A minibinder against a DUF4952 protein

We begin with a cysteine that sits in a loop with a second cysteine right next door. It belongs to our target, a DUF4952 domain-containing protein from Flavobacteriaceae, at a site built mostly of strands.

Here is the target: MNSILKYILLSFTVLIFGFSNEFVNSKTELKCNLLEAYAKTHKELEFVKCEEVKNSQIIYRATYRVRGNKSKIVEDFLKENYGMGNLKWACCGWDNAGVYGQFEHPEFEKIDSYCSAVISMFASGEKIDKSKNTINLEHDRDKIEYFTVTVELIIT

And here is our starting minibinder, 70 residues long: RRRREVYRVRFSPDENTIQLEPAEVDEDDLEEIIARARNRRPPAGFRAVFSPDGKRLYFSSDGEDYQVDL

Predicted complex (target, then binder):
Amino acid sequence: MNSILKYILLSFTVLIFGFSNEFVNSKTELKCNLLEAYAKTHKELEFVKCEEVKNSQIIYRATYRVRGNKSKIVEDFLKENYGMGNLKWACCGWDNAGVYGQFEHPEFEKIDSYCSAVISMFASGEKIDKSKNTINLEHDRDKIEYFTVTVELIIT
Amino acid sequence: RRRREVYRVRFSPDENTIQLEPAEVDEDDLEEIIARARNRRPPAGFRAVFSPDGKRLYFSSDGEDYQVDL
């Protein structure tokens, strides 16, 4: 509530909620490459795409990838800068085991007072062989071609 | 109404291979399992994991492991 009143800038054309929304709407939307625009990125993280998700909590999803033989470096970077957990093998792949990275940025307040970016990292070791009704599992991170890093802008 | 394909999964002893066998799971139970897996705070003892691309769910039920395509 009080954060809404703070958005009564010298723009007299906006209502409390519309004030912040109209000011944002009169400018470009938030940039969807969230790490590049609002945080720190890493040279081994390749931007893949960004999607506007538009469900009840997720606004944007930025997808990055890193080669498997560089996944440890990026894992450490995400742990140190964003508090993500260690990757763990759990049936069929590597992931951050429910310990997500997180960051905030003042620009996220244009969407909601409680808006933050949530970071996960994962890779499947699955290689499906339908001819044998089998899945071969690659446990060696260096041999998995790519890990995925996902950064989602969410309303908490 | 589209039926989901469910497989019983068996890990090789070295865990390098999963064998798939067609299985039948009650559709209502399956929908409850999927909904539970999507919950941020699943019940204690519930064991499930989505594939990294989100297209499959692996879950345990009654001491057996299963896979379902979503």

Nothing here is measured in a lab; every structure and outcome is computed.

The binder's second strand runs alongside the target, with I18 and L20 pairing backbones with target I135 and N133. Binder F11 and Y58 meet the cysteine loop, P52 rests on target F122, A123 and S124, and R56 forms a salt bridge with target E126. Each step mutates the best design so far, which we call the parent.

We first set F to V at position 11, with Y to H at position 58, against the parent, and predicted binding is inferior. In the binder's first strand, V11 keeps target C91 but loses L137. In the fourth, H58 still lies against both cysteines and gains a hydrogen bond to the C91 backbone, but loses the tyrosine's packing and hydrogen bond with E126. The binder shifts, and its Q19 lets go of target K132 and N133.

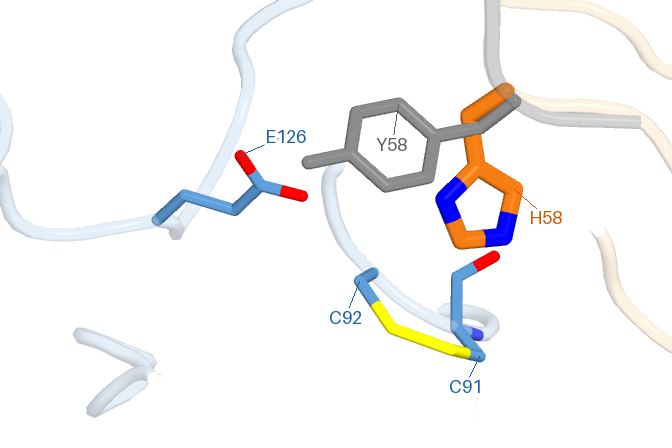
Y to H at position 58, with the old binder laid onto the new pose, the old side chain gray, the new one orange and target C91, C92 and E126 blue. Only one of the repeated predictions is pictured each time, with dashes for its possible hydrogen bonds; the text follows the consensus of the predictions, so the two can differ.

Next we change Y to E at position 58, and what follows is severe impairment of predicted binding. The binder can no longer be placed reliably. Glutamate removes the ring that covers the target's cysteines and would put a negative charge near E126, and both probably hurt.

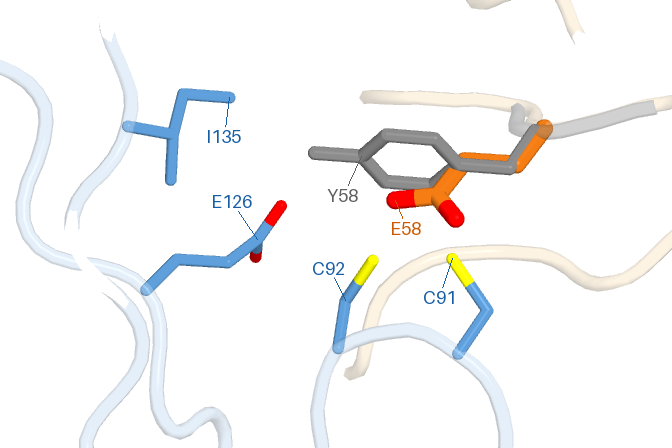
Y to E at position 58, laid onto the parent's pose beside target C91, C92, E126 and I135.

Now take F to V at position 11 alone, which leaves predicted affinity about as it is. This time valine keeps target L137 and loses C91. The binder shifts, giving up hydrogen bonds from Q19 and L20 while its R47 gains a salt bridge to target D95. This ring seems dispensable, which points to the histidine as the trouble in our first step. We keep the parent.

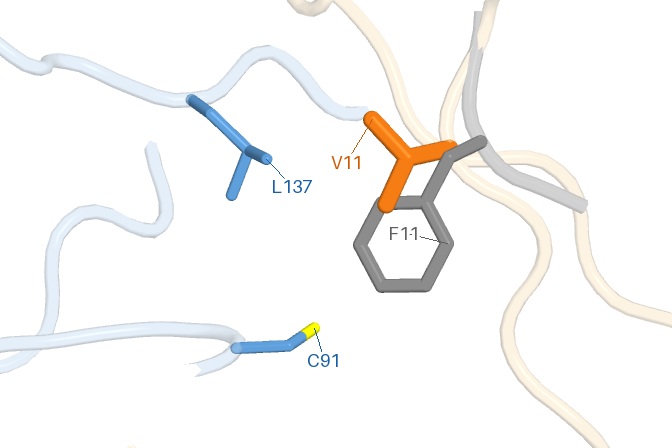
F to V at position 11, with target C91 and L137.

With L to E at position 20 and R to Y at position 56, interaction is predicted to be strongly disfavoured, and no dependable pose emerges. Glutamate brings a charge where leucine lies against target N133 and I135, while tyrosine cannot replace the salt bridge to E126. Either could be responsible.

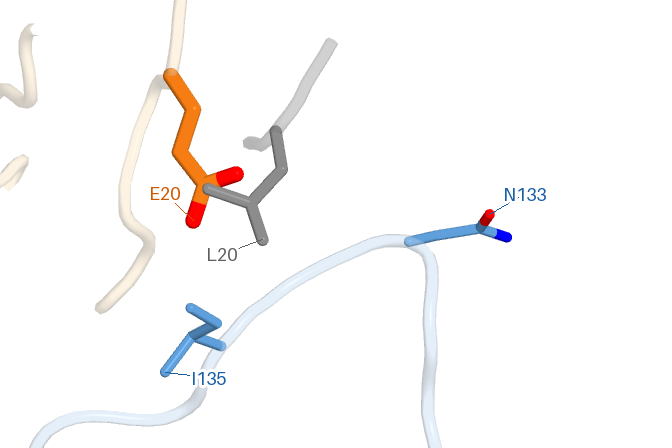
L to E at position 20, with target N133 and I135.

Set I to K at position 18 against the parent, and modelled binding is inferior. Lysine still touches target I135 and L137, but the backbone pairing with I135 goes and the binder shifts. A charged side chain is probably a poor match for those hydrophobic neighbours.

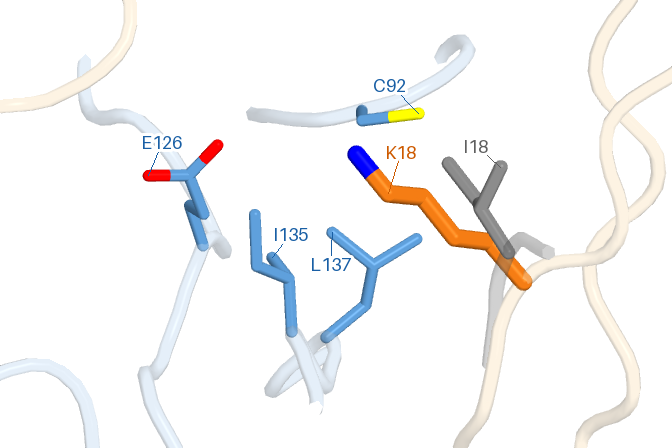
I to K at position 18, among target C92, E126, I135 and L137.

We change Y to H at position 58 on its own, and predicted binding is badly impaired, leaving the binder's placement uncertain. Tyrosine apparently offers what neither histidine nor glutamate can: a ring for the target's cysteines together with a hydroxyl that reaches E126. The contacts do not explain why histidine does less harm alongside V11.

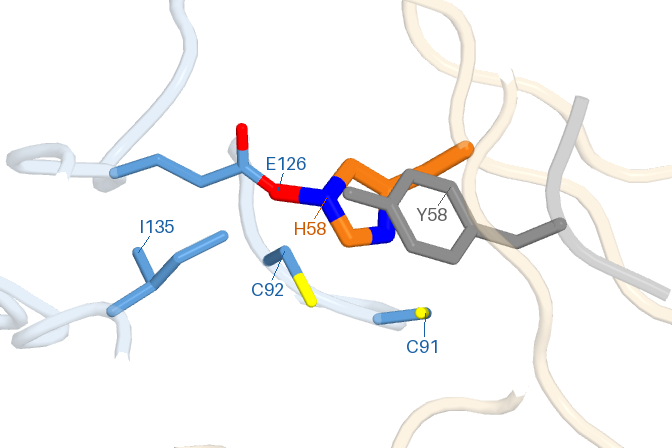
Y to H at position 58, with target C91, C92, E126 and I135.

Consider L to Y at position 20 with P to S at position 52, a pair that greatly weakens predicted affinity. Without a trustworthy pose, we reason from the parent. Tyrosine may be too bulky beside target I135, and serine in the binder's loop offers less nonpolar surface than proline to target F122 and A123. We cannot separate these effects.

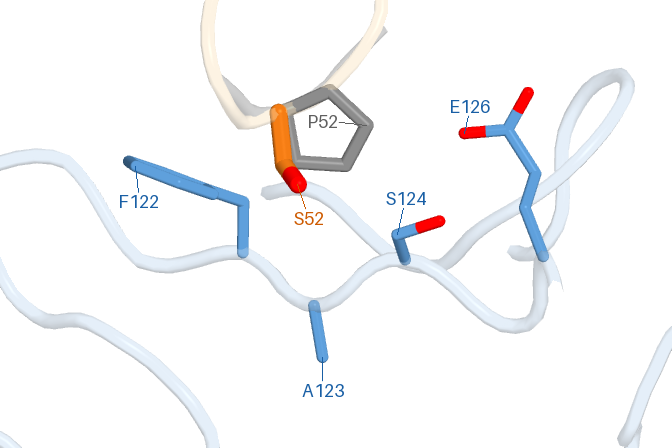
P to S at position 52, laid onto the parent's pose near target F122, A123, S124 and E126.

Under N to D at position 16 and R to K at position 56, interaction is expected to be disfavoured. Yet D16, in a loop, keeps its backbone bond to target L137, and K56 keeps the salt bridge to E126. The binder shifts, and its Q19 and L20 lose their hydrogen bonds to the target. Conservative mutations can preserve their own contacts while others slip.

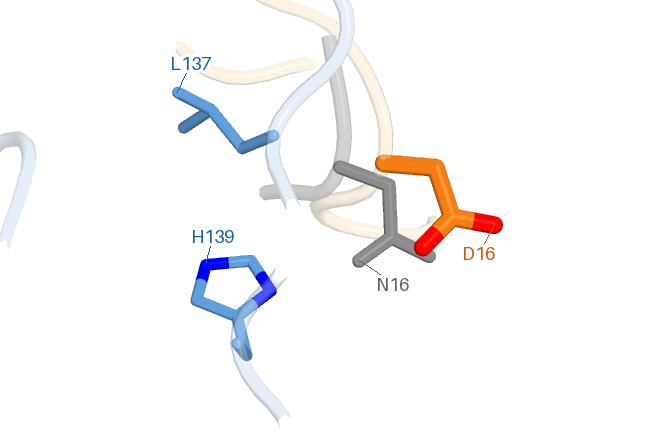
N to D at position 16, with target L137 and H139.

We compare Y to N at position 7, plus V to Q at position 49, with the parent, and predicted binding is superior. Position 7, in the first strand, has no lasting target contact either way. In the third strand, V49 only grazes target C91, whereas glutamine's longer, polar side chain hydrogen bonds to its backbone. That is a plausible cause, though neither mutation is tested alone. This variant becomes the parent.

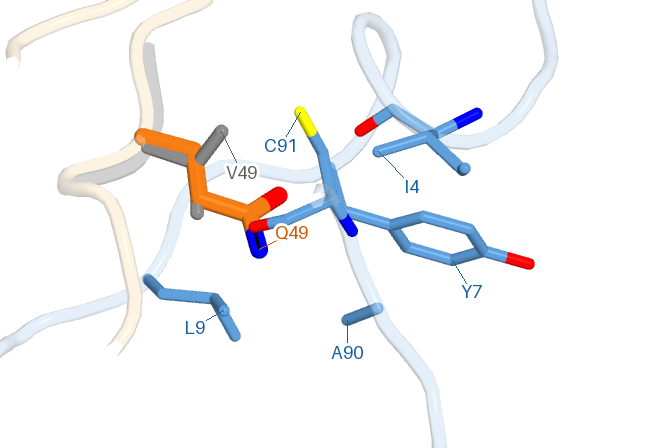
V to Q at position 49, with the old binder laid onto the new pose, near target I4, Y7, L9, A90 and C91.

We then change I to T at position 18 and P to V at position 52, and predicted binding is impaired. The binder adopts a different pose, where threonine trades target I135 for hydrogen bonds with N136 and L137. The parent's proline by now touches target C92 and G93 as well as F122 through S124, while valine merely brushes S124. Both losses of packing may contribute.

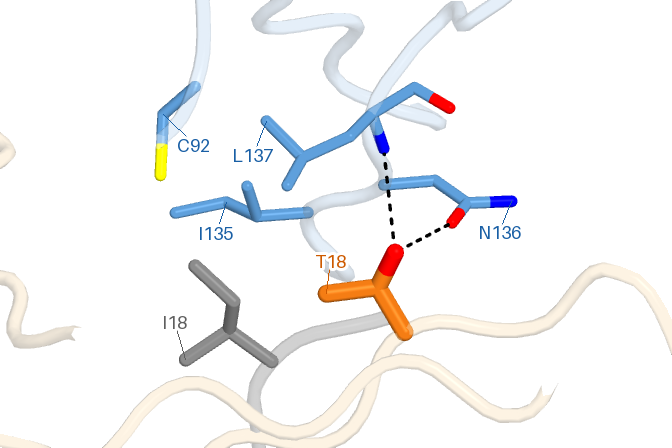
I to T at position 18, with target C92, I135, N136 and L137.

Take F to P at position 46 with D to V at position 65, which weakens modelled affinity. These sit in a loop and the fifth strand, and neither steadily contacts the target before or after. Still, the binder shifts and its I18 stops packing against target I135. The effect may pass through the binder's own fold.

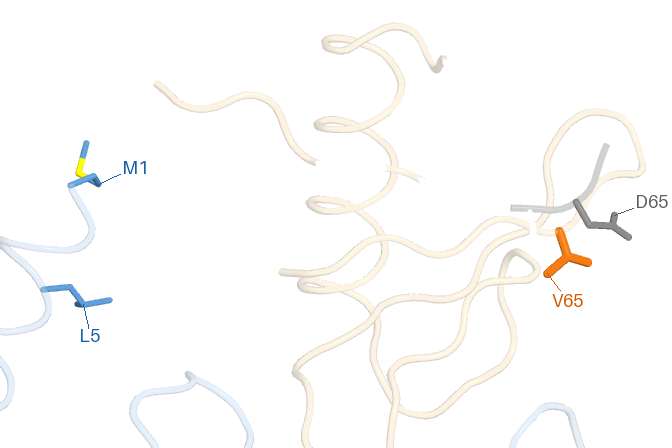
D to V at position 65, with target M1 and L5.

With E to L at position 21 and F to L at position 50, interaction is computed to be disfavoured. These residues of the second and third strands lose their faint contacts with target N133 and C91, respectively. Again the pose shifts, and binder I18 loses its packing against I135. The original residues may help hold the strands in place.

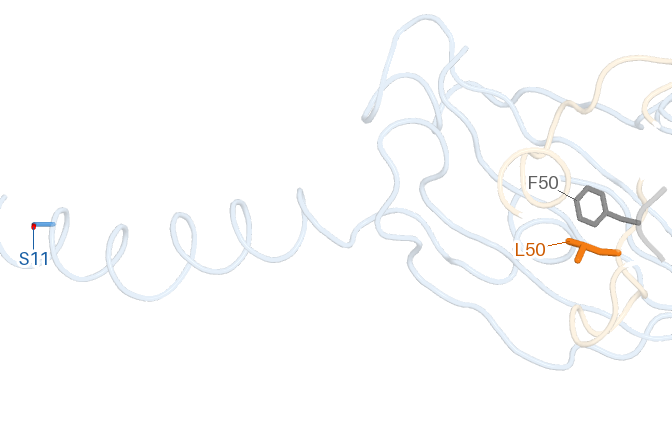
F to L at position 50, with target S11.

Set E to K at position 15 against the parent, and predicted binding is practically indistinguishable. This loop residue bonds to target H139 through its backbone, which presumably explains why reversing its charge matters so little. The parent stays.

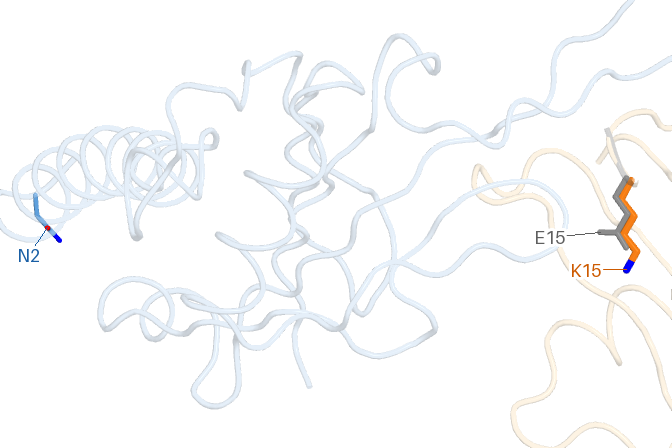
E to K at position 15, with target N2.

We change S to T at position 51, and what follows is enhancement of predicted binding. Serine in this loop lightly touches target E126, and threonine also grazes both cysteines. Next door, binder P52 leaves target C92, A123 and S124 for W94 and D95, and binder D53 settles against F122. The added methyl group seems to reseat the loop. We carry T51 forward.

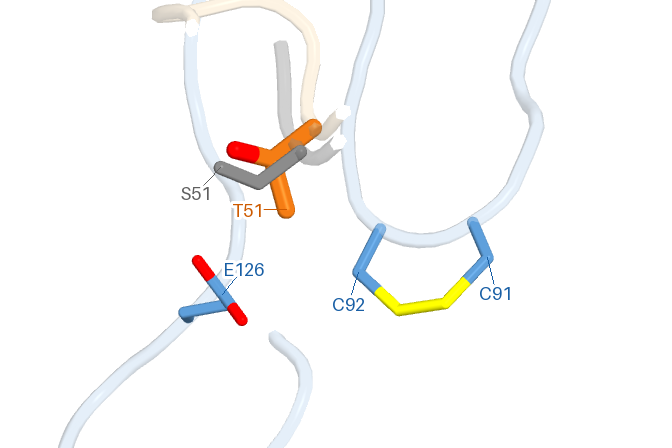
S to T at position 51, with target C91, C92 and E126.

Now consider E to N at position 15 with L to G at position 20, which sharply weakens predicted affinity. The backbone bonds to target H139 and N133 survive, but glycine loses leucine's packing against N133 and I135. Since position 15 tolerates lysine, suspicion falls on the glycine, which may also loosen the strand, though this step does not isolate it.

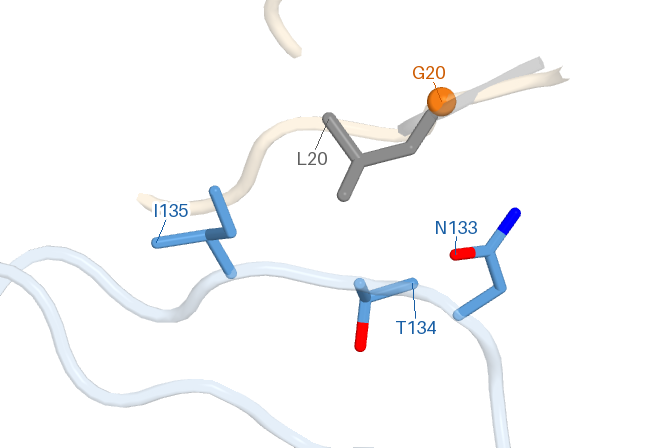
L to G at position 20, with target N133, T134 and I135.

Under Q to N at position 19 and L to S at position 20, interaction is predicted to be heavily disfavoured, and no convincing arrangement appears. Asparagine may be too short for glutamine's hydrogen bond to the backbone of target K132, and small, polar serine would offer little to I135.

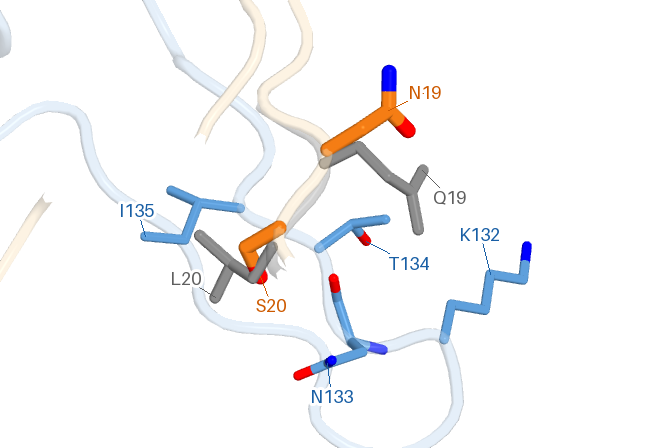
Q to N at position 19 and L to S at position 20, laid onto the parent's pose along target K132 through I135.

We set D to L at position 53 against the parent, and modelled binding is far inferior. Aspartate lies against target F122 and near the like charge of E126, so you might expect removing it to help. But leucine makes no lasting contact. Binder P52 slips from W94 and D95 onto F122 and A123, and binder I18 loses its packing with I135. Perhaps aspartate supports a loop shape worth more than the repulsion costs.

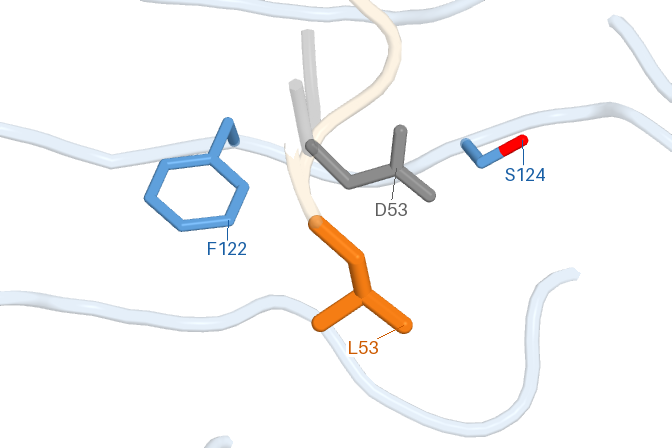
D to L at position 53, with target F122 and S124.

We change I to L at position 18, and predicted binding is impaired. Leucine keeps the backbone bond and the packing against target I135 and L137, and binder T17 even gains a hydrogen bond to N136, so the contacts do not explain the loss. Isoleucine's particular shape and its preference for strands may matter.

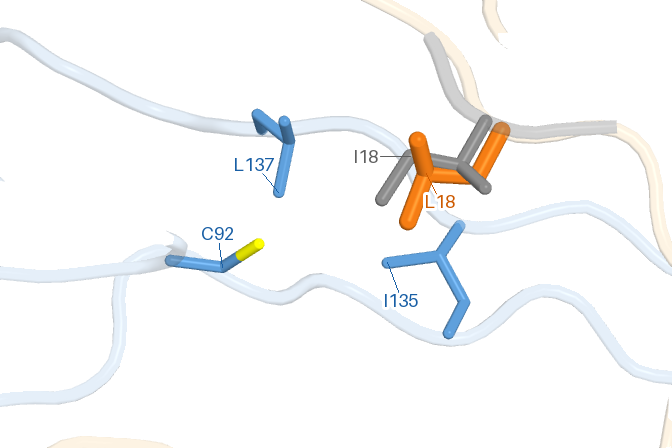
I to L at position 18, with target C92, I135 and L137.

Take V to A at position 9 with Q to V at position 67, which improves predicted affinity. Position 9, in the first strand, has no steady target contact either way, and position 67, in the fifth, gives up glancing contacts with target E126 and I135. Elsewhere, binder T17 gains a hydrogen bond to N136, and P52 adds contact with F122. The benefit looks indirect, and we cannot assign it to either mutation. We keep both.

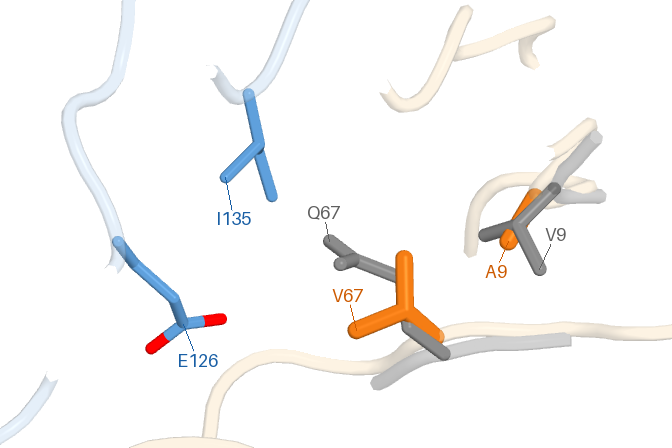
V to A at position 9 and Q to V at position 67, with target E126 and I135.

That gives us the best design of the run, with a confidently modelled interface and predicted binding far better than at the start. It carries Y to N at position 7, V to A at position 9, V to Q at position 49, S to T at position 51 and Q to V at position 67.

Here is its sequence: RRRREVNRARFSPDENTIQLEPAEVDEDDLEEIIARARNRRPPAGFRAQFTPDGKRLYFSSDGEDYVVDL

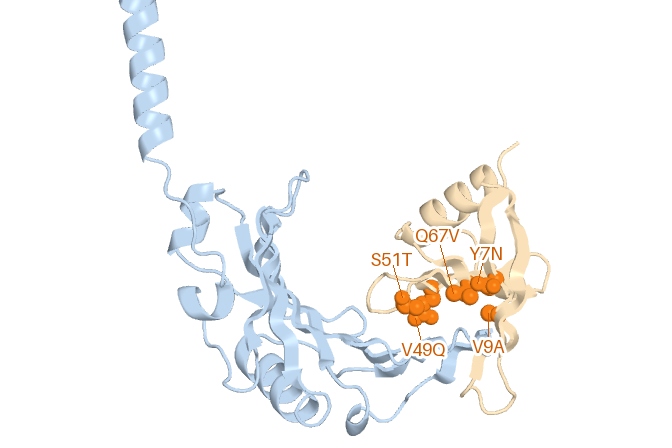
The final complex, with the target pale blue, the binder pale orange and side chains that differ from the start as orange spheres.

So what does this target want? The predictions favour a binder that pairs its backbone with target N133, I135 and L137, and covers that stretch with isoleucine at position 18 and leucine at 20, although the evidence at 20 comes entirely from paired mutations. Binder T17 and Q19 add hydrogen bonds alongside. The predictions also favour tyrosine at 58, spanning the target's cysteines and E126, with arginine at 56 supplying the salt bridge. In the binder's loop they favour threonine, proline and aspartate at 51 through 53, with the proline against target G93, W94, D95 and F122.

There is room for valine at binder position 11 or lysine at 15. Glutamine at 49 may help, though its bond to target C91 is not among the final design's main contacts. The predictions argue against putting charge into the hydrophobic pair at 18 and 20, shrinking those side chains, replacing Y58, or making D53 hydrophobic. Even isoleucine to leucine carries a predicted cost here, and the mutations that are kept all lie outside the binder's original main contacts.